Designing a minibinder against a mannose-6-phosphate isomerase domain

A binding site built from β-strands posed a mixed chemical problem: leucines and tyrosines lay among charged side chains, so a helical binder had to cover nonpolar surface while accommodating polar groups. The target was a mannose-6-phosphate isomerase type II C-terminal domain-containing protein from Veillonella, and the binder had 75 residues. All structures and binding effects described here were computed, and none was measured.

Target sequence: MIELKTSSVKINEIVERPWGYYRVLEWQKNYVLKHIVISINSKISLQLHLLRNELWYVYSGTGLVTLDDLKFIICPDNIILIPRNHIHRLENISNTPLQILELQEGDYIDENDIIRIDDAYGRV

Starting binder: NLMTKEQAREVFERALKALSKLIDPELAEKFTKEFYDFLEERKDEEEVDENDLITLLAKQLRIVLKHMKEEAKKQ

A model of the two together, with the target as the first chain:
């Protein structure tokens, strides 16, 4: 199968989502940098990735992380590793936007590498 | 969002303090020089675009991870 680098990803373009927005700051085969902004009362759905690890730096706001069976709070300047194959969710629990810098890394980054979990708790 | 250069310095210093726990002093000095260059490039501007600062910090975060993985291989 021939790998296609889609030209649909535009650096710094705001990509709107139900929970807020993100922009891609840099895109390479083996890593992606994103600025992610989660609105008040919003959360990124429960998901996992098979091909990539994620490293998060909290720029502003306060979040609640679900990582497999663990739940913990993250605050500005915290750095969190989300290993591939681990179920995770990020929820904004502050009264301001939750902003994180996300580094995705792996041997090959694919935007379609996402498995969304539909469960009653994160239901989702 | 626009911020003053003093606000940008405060944000950078806070982020550098967190990142410095994961790197050596020489890399921290390089990050600091990059921030000073970032400000020098904007010397004729009154304010800093916060998204530009965020972009700088994100790129430095990637370098931190790369450094940590390289150091882990030496052990």
């Amino acid at each position: 199968m021939i790998e296609l680098k889609t030209s649909s990803v535009k650096i710094n373009e705001i990509v709107e989502r139900p929970w807020g927005y993100y922009r891609v700051l840099e895109w390479q085969k083996n890593y992606v940098l994103k600025h992610i902004v989660i609105s008040i009362n919003s959360k990124i759905s429960l998901q996992l990735h098979l091909l990539r690890n994620e490293l998060w730096y909290v720029y502003s706001g306060t979040g609640l992380v679900t990582l497999d069976d663990l739940k913990f709070i993250i605050c500005p300047d915290n750095i969190i590793l989300i290993p591939r194959n681990h179920i995770h969710r990020l929820e904004n629990i502050s009264n301001t936007p939750l902003q994180i810098l996300e580094l995705q890394e792996g041997d090959y980054i694919d935007e379609n590498d996402i498995i969304r979990i539909d469960d009653a708790y994160g239901r989702v | 969002n626009l911020m003053t250069k003093e606000q940008a310095r405060e944000v950078f210093e806070r982020a550098l303090k967190a990142l410095s726990k994961l790197i050596d002093p020489e890399l921290a000095e390089k990050f600091t020089k990059e921030f000073y260059d970032f400000l020098e490039e904007r010397k004729d501007e009154e304010e800093v675009d916060e998204n530009d600062l965020i972009t700088l910090l994100a790129k430095q975060l990637r370098i931190v991870l790369k450094h940590m993985k390289e150091e882990a291989k030496k052990q």

The binder met the target through helices 1 and 3. Each variant was compared with its parent, the best design up to that point.

A58V enlarged a helix 3 alanine that only grazed target L25, L33 and L101. Under this mutation, the interface was predicted to become far weaker. No reliable bound pose emerged, so contacts could not explain the loss, although β-branched valine is generally less suited to helices than alanine.

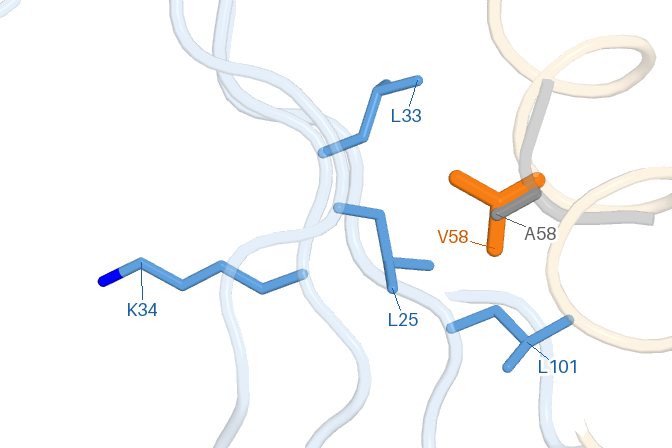
A58V, with the old side chain in gray, the new one in orange, and target L25, L33, K34 and L101 in blue. Each close-up shows one of several predicted models, with close polar atoms joined by dashes; the description keeps to bonds found in a majority of the models.

E50L replaced a helix 3 glutamate that lay against target Y59 and hydrogen-bonded to it. Engineered into the parent, it greatly loosened predicted binding. The variant could not be placed with confidence, perhaps because leucine's side chain cannot accept that bond.

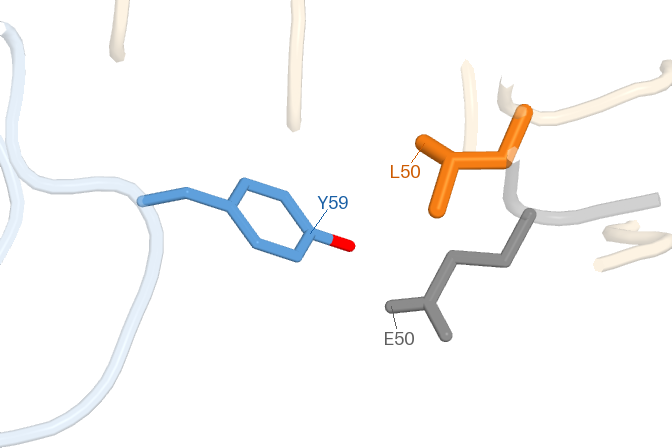
E50L beside target Y59.

E50V put a smaller side chain in place of the same partner of target Y59. The modelled interface was much less stable, and the pose was again uncertain. Both results suggested that nonpolar contact could not replace the carboxylate.

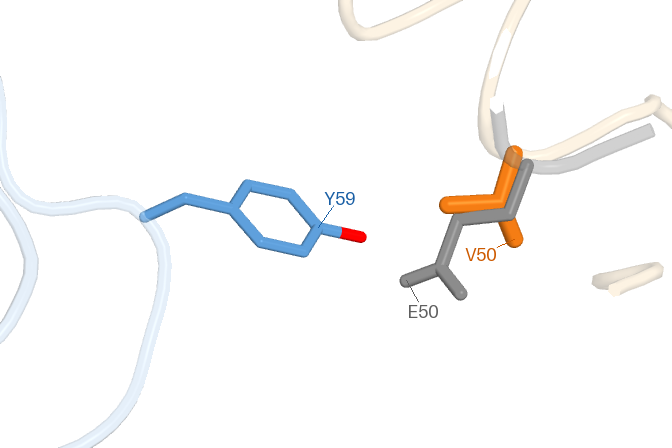
E50V beside target Y59.

A58V was next combined with K59F, at a neighboring lysine that brushed target E26 and L33. Under the pair, the predicted interface became weaker. V58 packed against target L25, L33 and L101, and F59 against target E26 and L33, while binder L65 lost target L55. Since A58V alone had fared worse, the phenylalanine probably offset part of its cost.

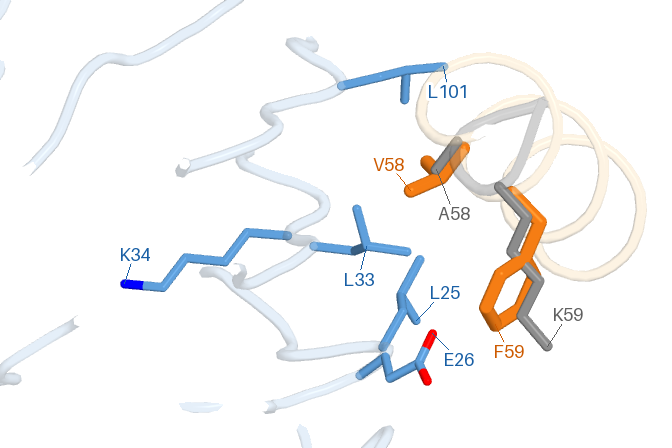
A58V and K59F with target L25, E26, L33, K34 and L101.

A18N changed a helix 1 alanine resting on target D77. The mutation tightened predicted binding, and this variant became the parent. N18 kept the contact and added a hydrogen bond to D77, so an amide may have suited that acidic neighbor better than a methyl group. Elsewhere, binder K59 gained contact with target E26, while binder L61 and L65 lost target L55 and E105, respectively.

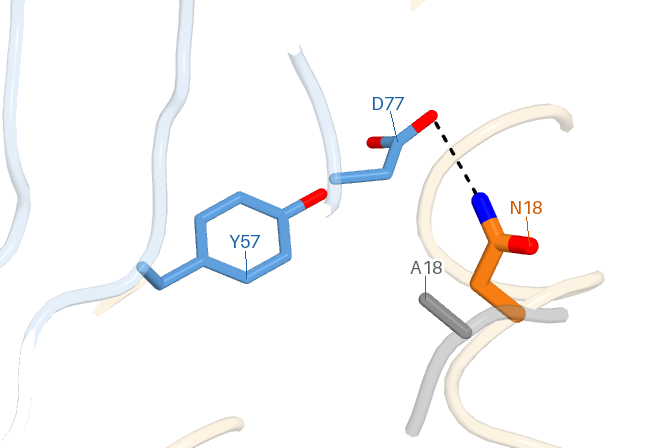
A18N with target Y57 and D77.

E50I and L57I together altered two helix 3 residues that touched target Y59. The modelled interface was much less stable, with no dependable pose. Losing the glutamate was a likely cause, given the earlier variants, but the effect of L57I was not isolated.

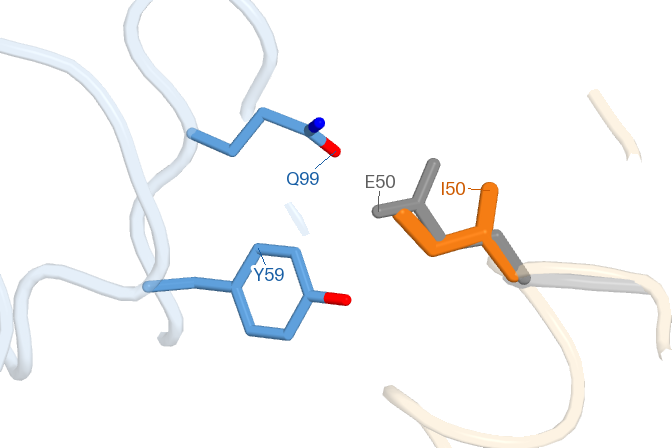
E50I, laid onto the parent's pose, with target Y59 and Q99.

R62W removed a helix 3 arginine that formed a salt bridge with target E26, hydrogen-bonded to target Y31, and lay against Y31 and target L103. Under this mutation, the computed interface became far weaker. Tryptophan retained the packing but neither polar interaction, suggesting that bulk alone was insufficient.

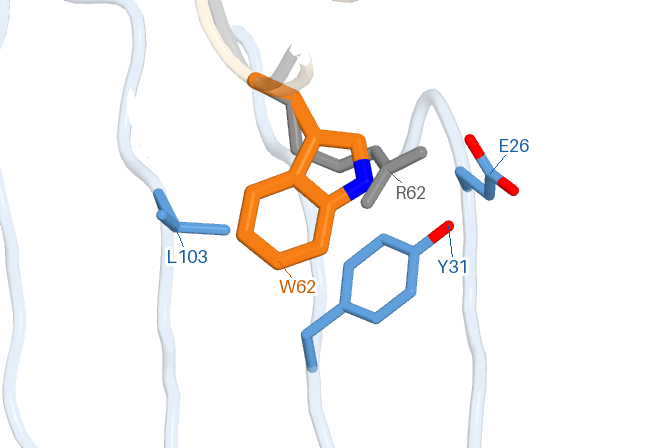
R62W with target E26, Y31 and L103.

I54T changed a helix 3 isoleucine seated against target H35 and Y59. Introduced into the parent, it loosened predicted binding. Threonine kept both contacts and added a hydrogen bond to target R23, which apparently did not repay the loss of nonpolar surface.

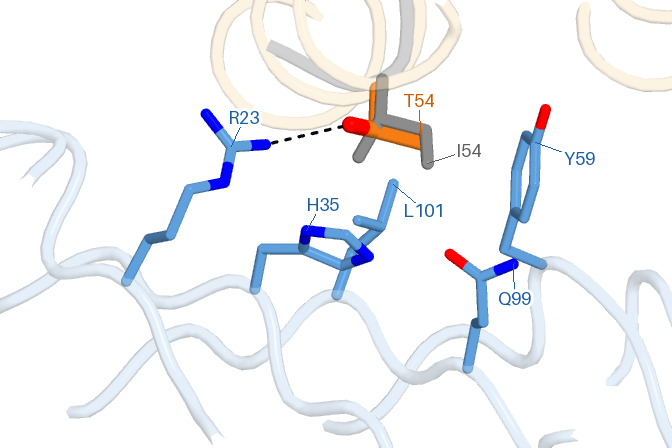
I54T with target R23, H35, Y59, Q99 and L101.

R62N and K69T replaced the helix 3 residues that formed salt bridges with target E26 and E105, respectively. The resulting interface was expected to be less stable. N62 touched target Y31 and L33, while T69 made no lasting contact. The missing charge pairs probably mattered, though their shares could not be separated.

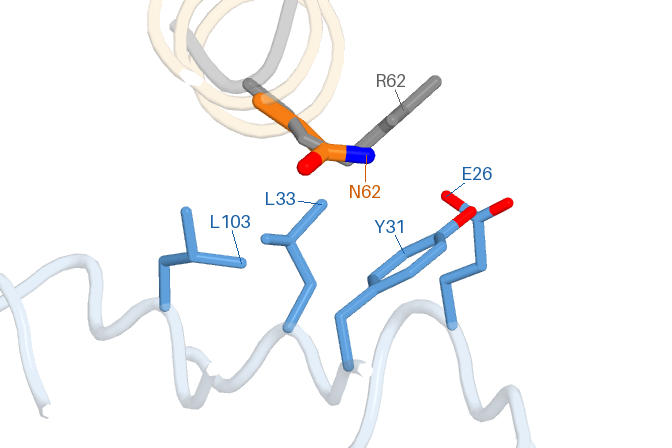
R62N with target E26, Y31, L33 and L103.

A58R introduced a long, charged side chain where this parent's alanine rested on target L33 and L101. Under A58R, the predicted interface became far weaker. No trustworthy pose was available, so crowding a charge among leucines remained only a possible explanation.

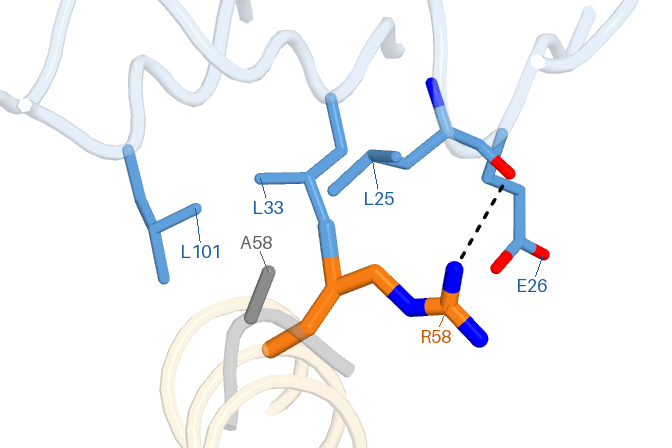
A58R with target L25, E26, L33 and L101.

R62E reversed the charge of the arginine paired with target E26. The mutation greatly loosened predicted binding. Glutamate still hydrogen-bonded to target Y31 and packed against it and target L103, but placed a negative charge near E26. Repulsion probably contributed, and binder N18 also lost its hydrogen bond to target D77. Every replacement of R62 had sacrificed the salt bridge, along with binder K59's contact with E26.

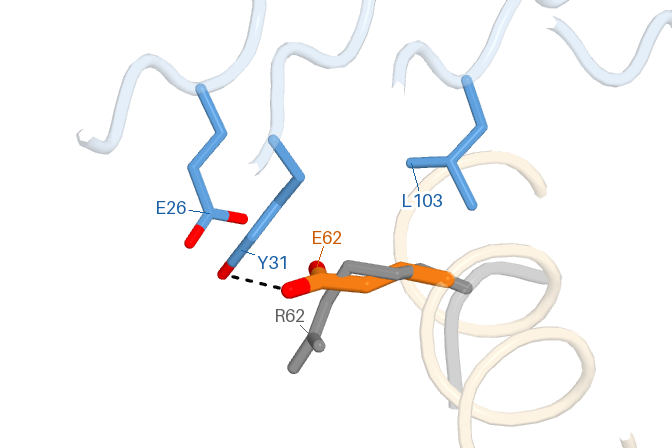
R62E with target E26, Y31 and L103.

L65Y changed a helix 3 leucine lying on target L55 and L103. The modelled interface was much more stable, and the mutation joined A18N in the parent. Tyrosine kept both contacts and reached target E105, packing against it and forming a hydrogen bond. A ring tipped with a hydroxyl seemed to suit this boundary between nonpolar and charged surface. Among other shifts, binder I54 gained target L101 and binder L61 regained target L55, while N18 lost its hydrogen bond to target D77.

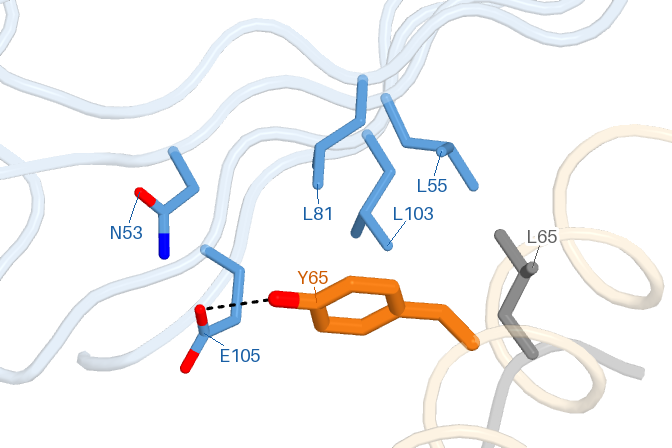
L65Y with target N53, L55, L81, L103 and E105.

A58I enlarged the alanine, which now only skimmed target L25, L33 and L101. Under this mutation, the computed interface became weaker. Isoleucine reached target L33, K34, L101 and E102, but binder L61 lost its contact with L101. The added bulk may have disturbed the seating of the helix.

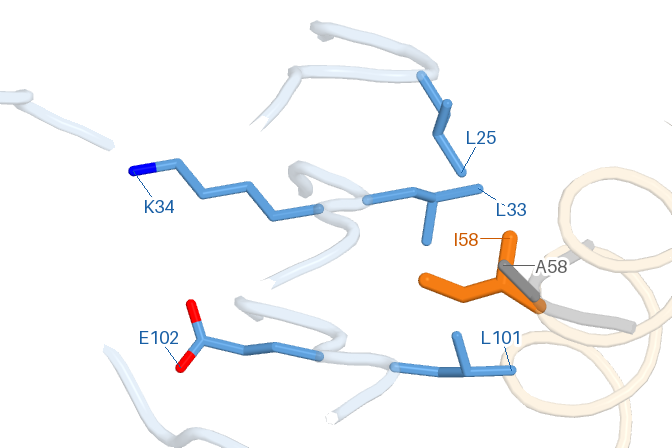
A58I with target L25, L33, K34, L101 and E102.

N51D altered a helix 3 asparagine that lay against target R23 and hydrogen-bonded to it through both backbone and side chain. The mutation roughly preserved predicted binding, and the parent was retained. Aspartate kept the packing and backbone bond, with a salt bridge replacing the side-chain hydrogen bond in an apparently even trade.

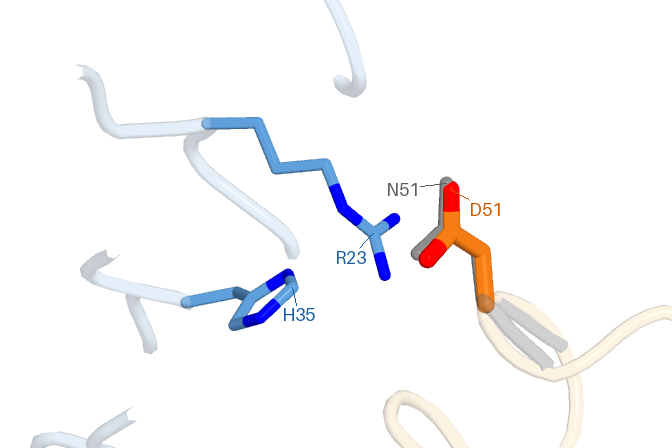
N51D with target R23 and H35.

I54Y placed a ring where isoleucine touched target H35, Y59 and L101. The interface afterward was predicted to be much less stable. Tyrosine kept those contacts and added target L25, but binder E50 and L57 no longer packed against target Y59, and binder L61 lost target L101. Together with I54T, this suggested a need for a nonpolar side chain of moderate size.

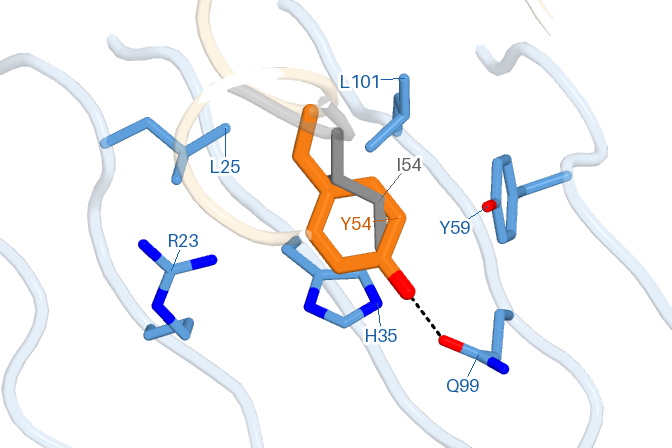
I54Y with target R23, L25, H35, Y59, Q99 and L101.

L19F and T55Y changed two marginal contacts: a helix 1 leucine near target I79, and a helix 3 threonine near target R23 and L25. Engineered into the parent, the pair tightened predicted binding and was kept. F19 packed against target Y57 and I79, while Y55 lay on target L25 and hydrogen-bonded to target E26. Binder L22, A58 and M68 gained contacts with target I79, L33 and L55, respectively, although binder I54 lost target L101. The rings plausibly filled spare room, but neither could be credited alone.

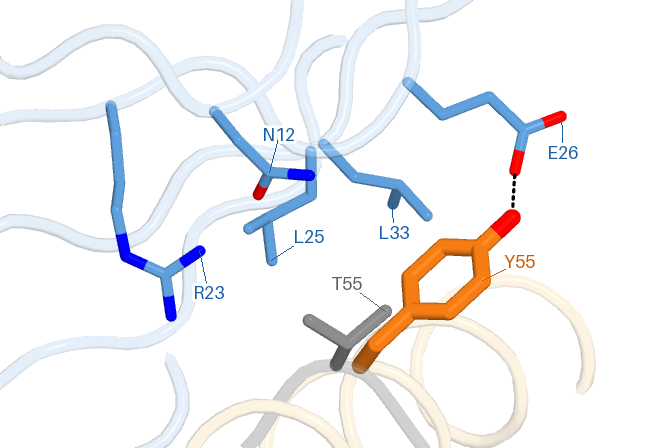
T55Y with target N12, R23, L25, E26 and L33.

The best design overall carried A18N, L19F, T55Y and L65Y. It had a confidently modelled interface and was predicted to bind far better than the start.

Final binder: NLMTKEQAREVFERALKNFSKLIDPELAEKFTKEFYDFLEERKDEEEVDENDLIYLLAKQLRIVYKHMKEEAKKQ

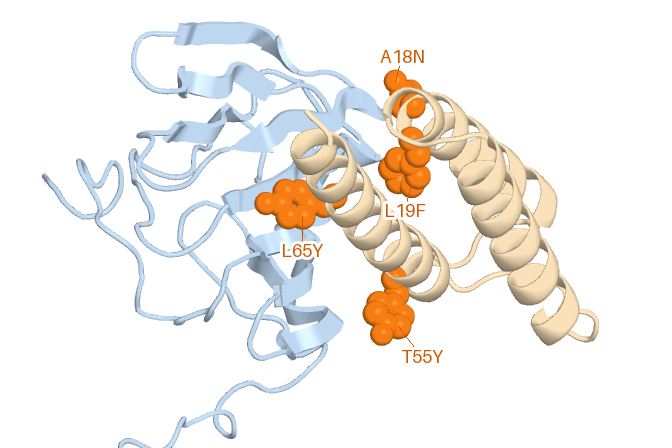
The final complex, with the target in pale blue, the binder in pale orange, and side chains that differ from the start as orange spheres.

For this target, the predictions favored a nonpolar helix 3 face of I54, L57 and L61, with a small alanine at 58. Around it they favored matched polar groups: glutamate at 50 for target Y59, asparagine or aspartate at 51 for target R23, arginine at 62 near target E26 and Y31, and tyrosine at 65, probably with lysine at 69, for target E105. On helix 1, R14 and the preferred asparagine at 18 met target D77, and aromatic residues at binder positions 19 and 55 were favored as a pair. The changes to avoid were nonpolar replacements at 50, larger residues at 58, a small polar or bulky aromatic residue at 54, and loss or reversal of the positive charge at 62.